# A nanobody against prophage pi2 protein 38

A glutamate carries its negative charge onto a face of β-strands rich in tyrosine, valine and isoleucine, with a pair of histidines in a bordering loop. This mixed surface is the site that a designed nanobody covers on prophage pi2 protein 38, from Eubacteriales.

Target: MTQIELCNQLKTIGYPVAYHHFTTSPDPPYIVYIRTTDDNISSDYKVHGKFKNYQVELYTVKKDLEAERKIEEILNTIDPEYKTFEEYIQSEQMYQVVYQIKVIERR

Starting nanobody: EVQLVESGGGLVQPGGSLRLSCAASGGTSSTYGMGWFRQAPGKEREFVAAIFLRFGTTAYADSVKGRFTISADNSKNTAYLQMNSLKPEDTAVYYCAKSPTPVHFDWGQGTLVTVSS

Backbone model:
């Protein structure tokens, strides 16, 4: 799966999607995705090659279980062992849900 | 109220190195990420690197991956950008950024990096 393909799948949800940041502020809900590097090493690449790490971040004004379900349905097809972190951002009065996924690089 | 002060810019030869620093002061400490953007003359400001302090994860623009390293010292509220193997294309004003969300950034005033023979 390519970065473009990941972006296109996230866009099917119907919220604004951007890489890393928005240049103009959209209304929530909105999504960003970011290719990342981390220190955690999970070495299952010996089977088929290397993978790329992404963060997918959902921003909502209220706790929005439907928005989360829509993203999670997509992520389950990509990396069913994705990690989820949630925080309420007091200064912005928003929920942030961060998903960390590993995507197998296509040959 | 948040103040970001960049330092470490200057003139350097191709293949050289520089280390930028960004000290944050003031404001509340609701910080999800710190990072660096750059703007060359006549171009739009572009993303360079970010560190997500809660997770310890980093992200880089493809043009700098493998040459630049972002780090942070939370005890000093400071982020650093180590720039190695510098190229003339890296010439720009480098801006530190701090944000709680991907739509609201606090910016420094910028530090000039010039890579020239």

Numbering runs sequentially along each chain, without an antibody scheme. All structures and binding effects here are computed, not measured, and may be mistaken. Each variant is compared with its parent, the best design so far.

## 1. G33R

The binder's Gly33, in CDR1, has no lasting contact with the target. The calculation strongly favors arginine, and this variant becomes the parent. Arg33 forms a salt bridge with target Glu57 and hydrogen bonds to target Tyr59 and the His20 backbone. These surroundings probably welcome a polar side chain.

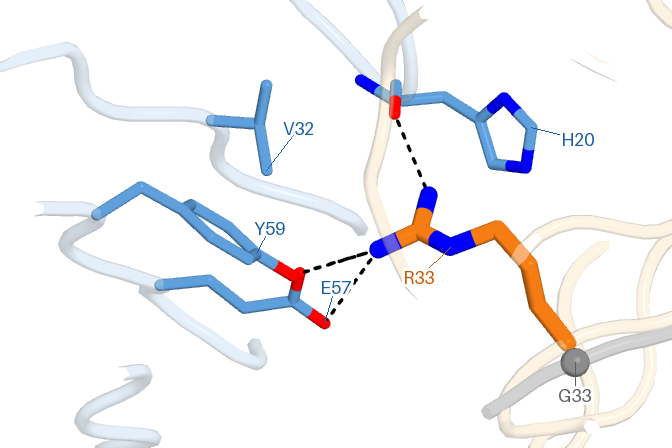
G33R, with the old residue gray, the new orange, and target His20, Val32, Glu57 and Tyr59 blue. Each close-up shows one of several predicted models, with close polar atoms joined by dashes; the text counts only contacts that most of the models share.

## 2. T58V+V103A

Binder Thr58, in CDR2, hydrogen-bonds to the backbone of target Thr37, while Val103, in CDR3, rests against target Phe22, Ser25, Pro26 and Tyr30. The calculation is indifferent, so the parent stays. Val58 preserves the bond between the backbones, and Ala103 touches only Ser25. The wider reach of Val103 appears dispensable.

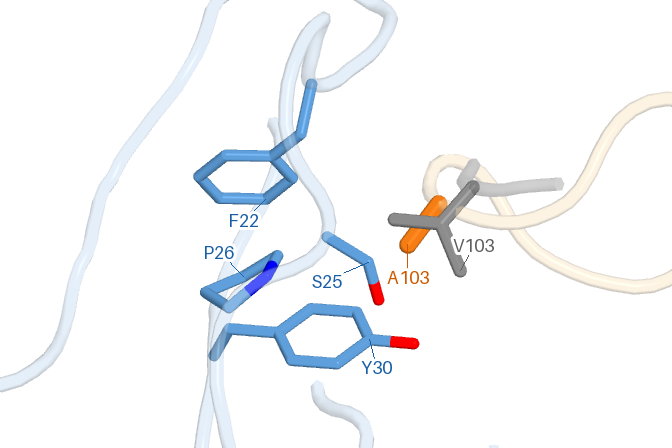
V103A beside target Phe22, Ser25, Pro26 and Tyr30.

## 3. F52W+T57D+P102S+F105I

In CDR2, Phe52 touches target Ile34 and Gln55, and Thr57 meets target Thr36 and Gln55. In CDR3, Pro102 lies against target Tyr30, Val32 and Tyr59 and bonds to the Phe22 backbone, while Phe105 covers target His20 and His21. The variant is strongly disfavored. It cannot be placed reliably on the target, and no single mutation can be blamed.

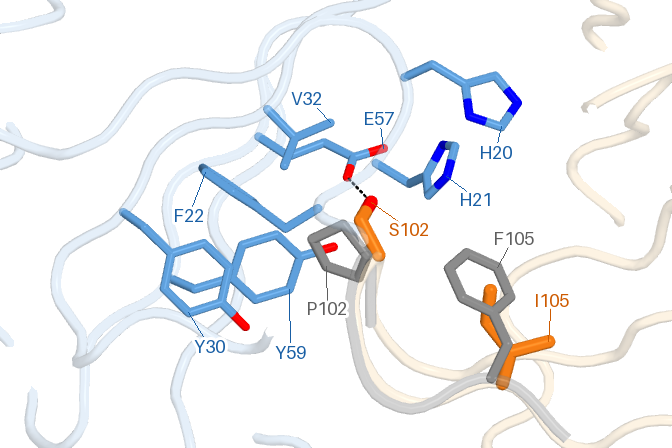
P102S and F105I among target His20, His21, Phe22, Tyr30, Val32 and Tyr59.

## 4. R33S+V103A

Binder Arg33 bonds to target His20, Glu57 and Tyr59, and binder Val103 lies on the patch around target Ser25. The variant comes out about level with the parent, which is kept. Ser33 has no steady partner, and Ala103 touches target Ser25 and Tyr30. The salt bridge thus seems replaceable, perhaps offset by new packing elsewhere against target Ile34 and Met94.

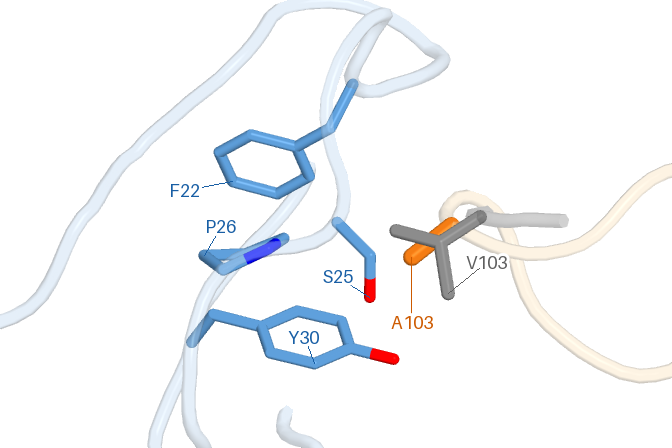
V103A with target Phe22, Ser25, Pro26 and Tyr30.

## 5. R33M

Methionine alone now replaces the binder arginine that pairs with target Glu57. The calculation strongly disfavors it. Met33 makes no steady contact. Since the serine variant loses the same bonds at no net cost, the trouble may be a long nonpolar side chain in polar surroundings.

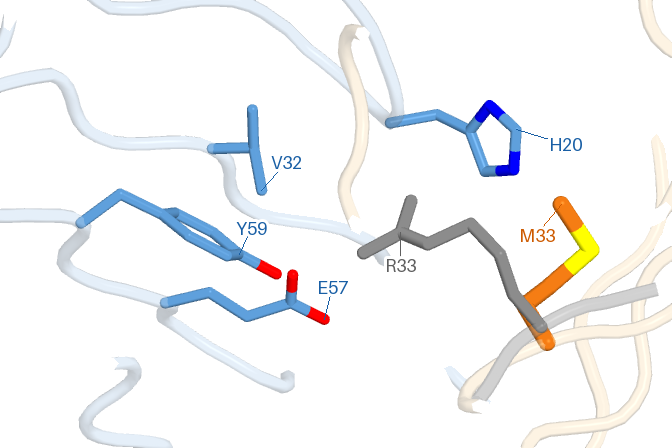
R33M near target His20, Val32, Glu57 and Tyr59.

## 6. I51Y+T58V+P100A+V103A

In CDR2, Ile51 has no steady partner and Thr58 bonds to target Thr37. In CDR3, Pro100 touches target Ile89 and Glu92, and Val103 the target's Ser25 patch. This combination is favored and becomes the parent. Tyr51 remains unengaged, Val58 keeps the backbone bond, Ala100 retains Ile89, and Ala103 meets target Ser25 and Tyr30. These contacts do not explain the gain.

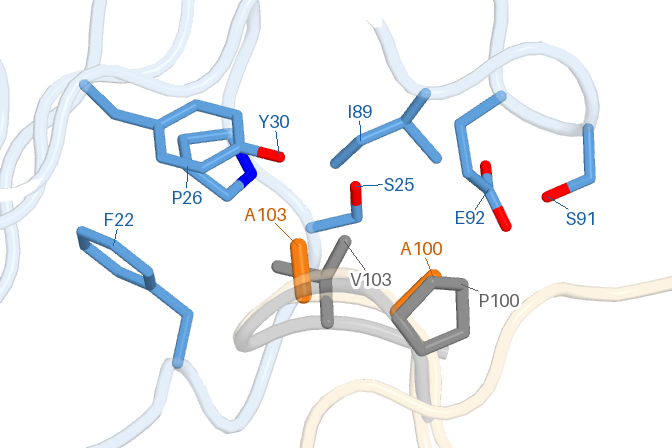
P100A and V103A with target Ser25, Tyr30, Ile89 and Glu92.

## 7. H104R

His104, in the binder's CDR3, hydrogen-bonds to target Glu92. Arginine is neither favored nor disfavored, and is not adopted. It makes a salt bridge with the same glutamate, probably exchanging one polar interaction for another of similar worth.

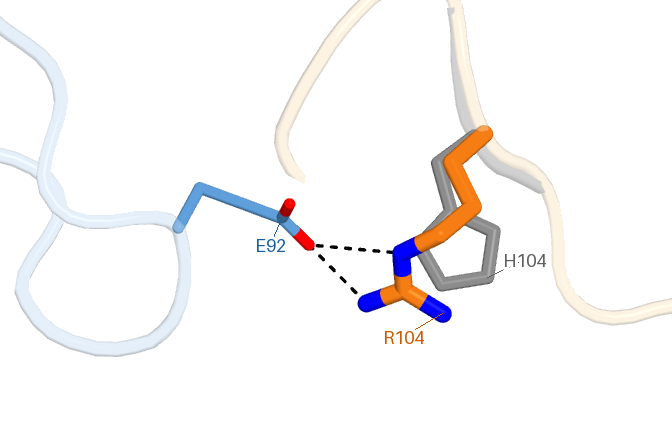
H104R beside target Glu92.

## 8. T101L

Binder Thr101, in CDR3, sits against target Tyr59 and Glu92. The calculation finds little difference, and threonine stays. Leu101 keeps both neighbors and reaches target Met94, while binder Ala103 loses target Tyr30. The gains and losses in packing may cancel.

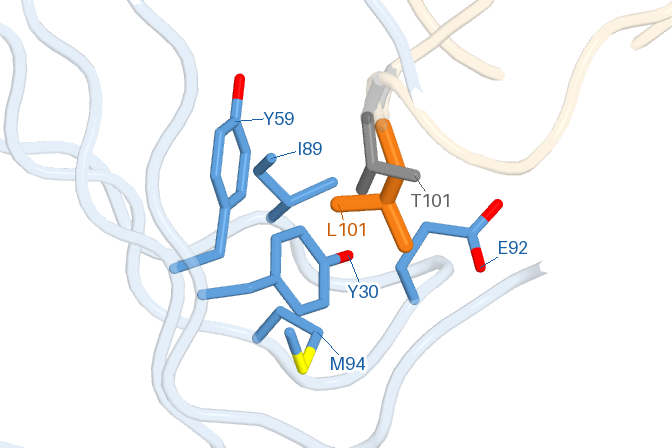
T101L among target Tyr59, Glu92 and Met94.

## 9. R54K

Arg54, in the binder's CDR2, forms a salt bridge with target Glu87. The outcome is neutral and the parent stands. Lys54 makes the same bridge, so the two positive side chains appear interchangeable here.

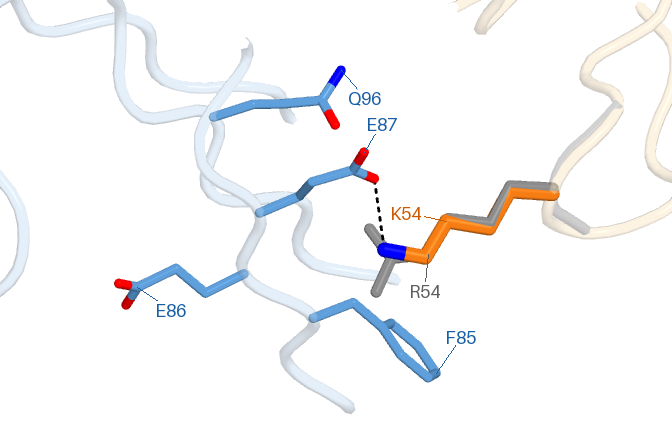
R54K near target Phe85, Glu86 and Glu87.

## 10. F55Y+A103S

Binder Phe55, in CDR2, lies across target Phe85, Val98 and Gln100, and binder Ala103 touches target Ser25 and Tyr30. The pair is strongly disfavored. Yet Tyr55 keeps the same neighbors, and Ser103 gains hydrogen bonds to both of its own. The contacts offer no clear cause, though removing water from either new hydroxyl could cost more than it returns.

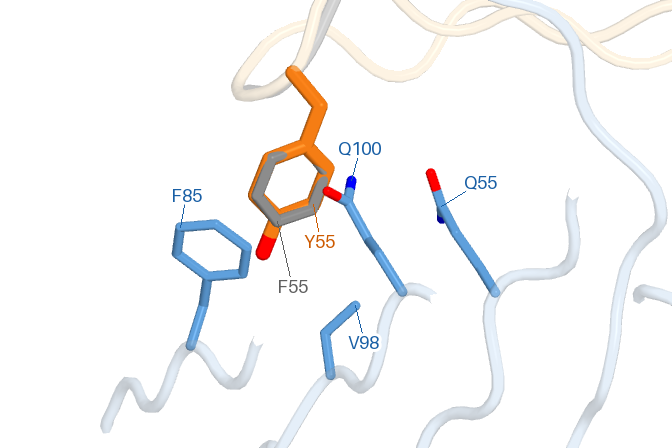
F55Y against target Gln55, Phe85, Val98 and Gln100.

## 11. S29K

Ser29, in the binder's CDR1, only grazes target Ser91. The calculation shows no real preference, so serine remains. Lys29 leans on Ser91 without forming a salt bridge, which suggests a peripheral position with little influence.

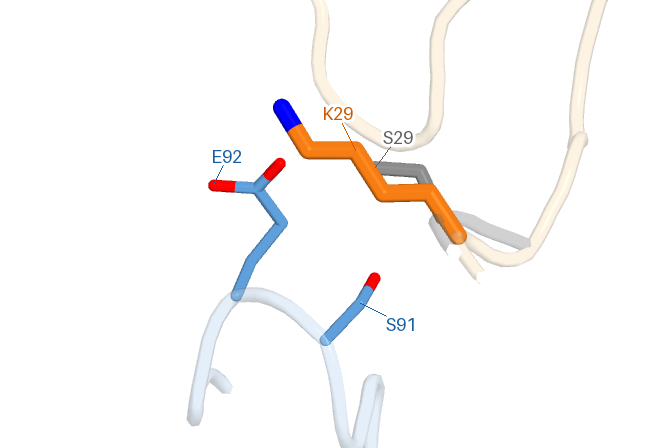
S29K beside target Ser91 and Glu92.

## 12. Y32G+R33S+F52L+F55L

In CDR1, Tyr32 hydrogen-bonds to target Gln55 and Glu57, and Arg33 pairs with that glutamate. In CDR2, Phe52 covers target Ile34 and Thr36, and Phe55 the patch around target Phe85. The calculation disfavors this variant by a wide margin. Gly32 and Ser33 lack steady contacts and Leu52 scarcely reaches the target, although Leu55 still meets target Phe85 and Val98. Shrinking all four together probably leaves the strands poorly covered.

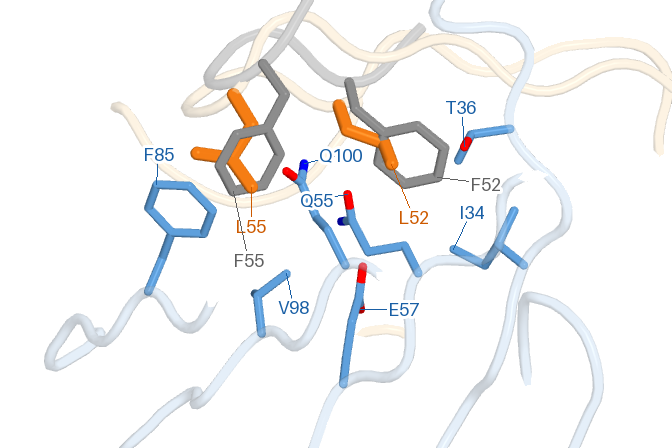
F52L and F55L over target Ile34, Gln55, Phe85 and Val98.

## 13. Y32D+A50T

Binder Tyr32 bonds to target Gln55 and Glu57 and rests on target Gln96, while Ala50, in CDR2, touches target His20. The calculation favors the pair, and both mutations pass into the parent. Asp32 has no steady contact, whereas Thr50 hydrogen-bonds to His20. Binder Phe52 and Phe55 settle against target Gln55, though binder Arg33 and Thr57 each lose a hydrogen bond. The new bond and repacking may outweigh the losses, but neither mutation can be credited alone.

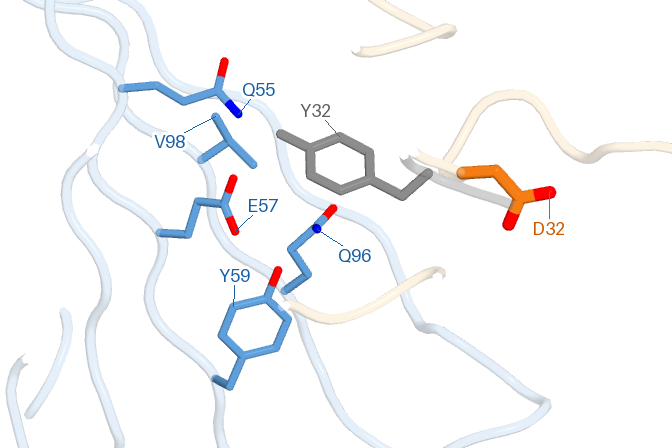
Y32D near target Gln55, Glu57 and Gln96.

## 14. F52P

The ring of binder Phe52 now rests on target Ile34 and Gln55. Proline is strongly disfavored. Pro52 makes no steady contact, and binder Phe55 also loses Gln55. Removal of the ring is a likely cause, although proline may distort CDR2 as well.

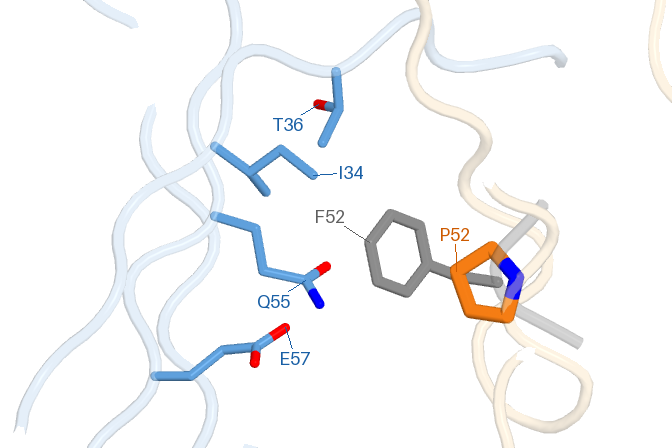
F52P with target Ile34, Thr36, Gln55 and Glu57.

## 15. R54F+T57Y+A100Y+F105Y

In this parent, binder Arg54 only brushes target Phe85 through Glu87, and binder Thr57 skims target Thr36, Thr37 and Gln55. Binder Ala100 and Phe105 touch target Ile89 and His21, respectively. The calculation heavily disfavors the set. Phe54 meets Phe85, Tyr57 reaches target Thr36 and Gln100, and the other two keep their partners, but binder Phe52 loses Gln55. The added bulk may disturb the fit, though the contacts leave the cause unclear.

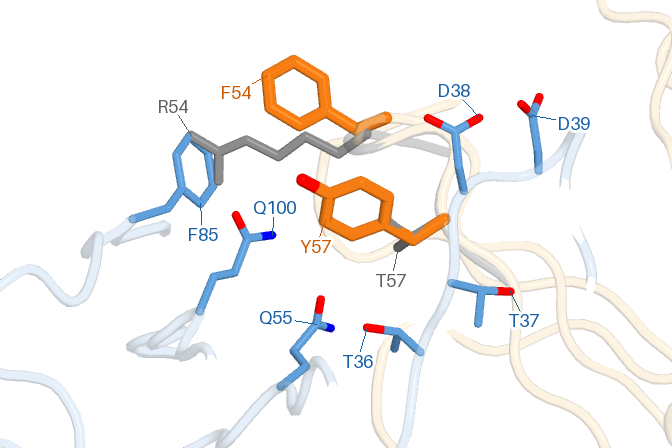
T57Y and R54F among target Thr36, Gln55, Phe85 and Gln100.

## 16. A59Y

Ala59, in the binder's CDR2, lies just within reach of target Ile34 and Arg35. Tyrosine here is strongly disfavored. Its ring contacts target His20 and Ile34, but binder Phe52 loses Ile34 and binder Val58 loses its backbone bond to target Thr37. The larger side chain seems to wedge CDR2 away from the target.

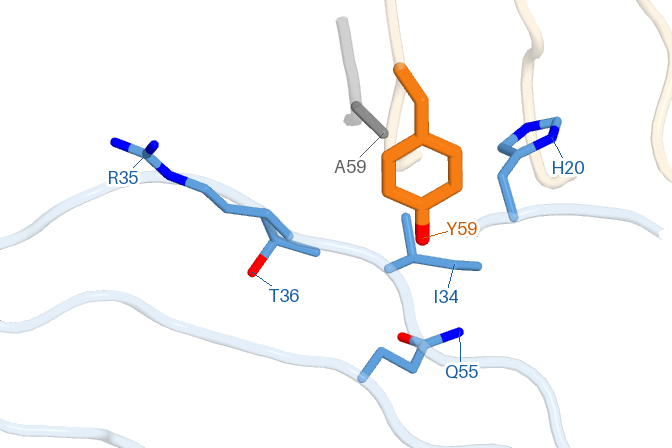
A59Y beside target His20, Ile34 and Arg35.

## 17. R54N

Binder Arg54 has only glancing contact with target Phe85, Glu86 and Glu87. Asparagine leaves the prediction essentially unchanged and is not retained. Asn54 hydrogen-bonds to Glu87 while several other contacts shift, so a positive charge appears unnecessary here.

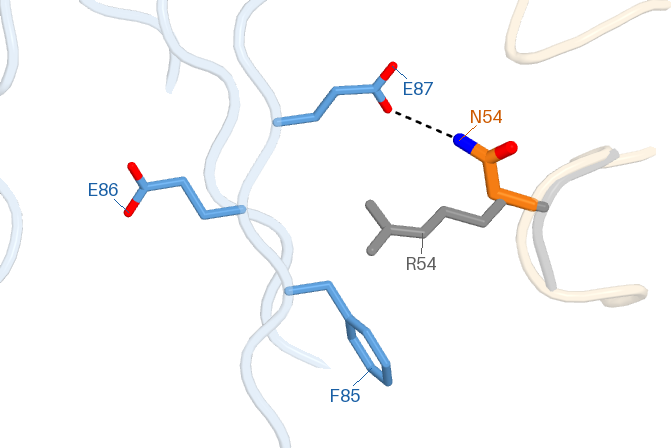
R54N with target Phe85, Glu86 and Glu87.

## 18. V58Q+T101F

Binder Val58 pairs its backbone with target Thr37, and binder Thr101 touches target Tyr59 and Glu92. The variant is disfavored. Gln58 adds hydrogen bonds to target Thr37 and Asp39, and Phe101 reaches target Met94. However, binder Phe52, Pro102 and His104 lose their respective contacts with target Gln55, Tyr30 and Glu92. The new ring may crowd CDR3, but its effect cannot be separated from the glutamine's.

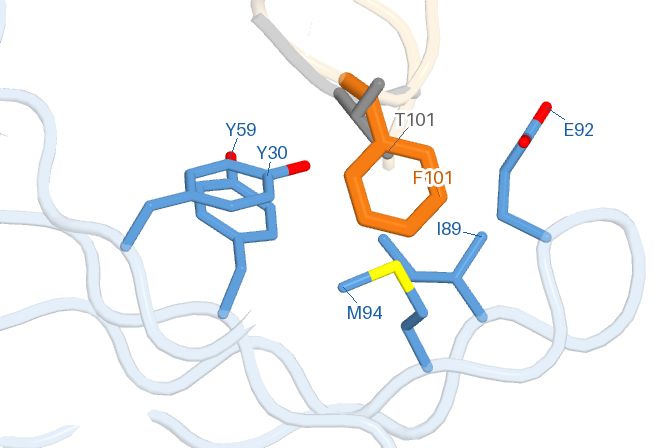
T101F among target Tyr30, Tyr59, Glu92 and Met94.

## The resulting design

The best design overall is variant 13, which the calculation strongly favors over the start. It carries Y32D+G33R+A50T+I51Y+T58V+P100A+V103A, and its interface is modelled with confidence.

Final nanobody: EVQLVESGGGLVQPGGSLRLSCAASGGTSSTDRMGWFRQAPGKEREFVATYFLRFGTVAYADSVKGRFTISADNSKNTAYLQMNSLKPEDTAVYYCAKSATPAHFDWGQGTLVTVSS

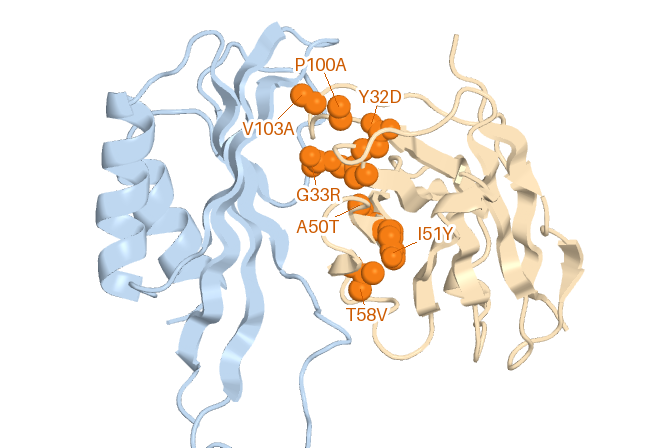
The final complex, with the target pale blue, the binder pale orange and side chains that differ from the start as orange spheres.

The predictions favor a polar residue at binder position 33, facing target Glu57 and Tyr59. Arginine gives the only gain traced to a single mutation, serine is tolerated alongside V103A, and methionine is best avoided. They also favor keeping binder Phe52 on target Ile34 and Gln55, and a small residue at binder position 59, which appears to preserve the backbone bond from position 58 to target Thr37.

The favored design also sets binder Phe55 on target Phe85 and Val98, Pro102 against target Tyr30, Val32 and Tyr59, and binder Phe37, Phe47, Thr50 and Phe105 around the target's paired histidines, although none of these is tested alone. Alanine suffices at binder positions 100 and 103, and positions 29, 54 and 104 accept other polar side chains.

Extra contacts alone do not improve predicted binding. The calculation disfavors stripping several large side chains from over the strands, and equally the variants that add aromatic bulk at the expense of existing contacts.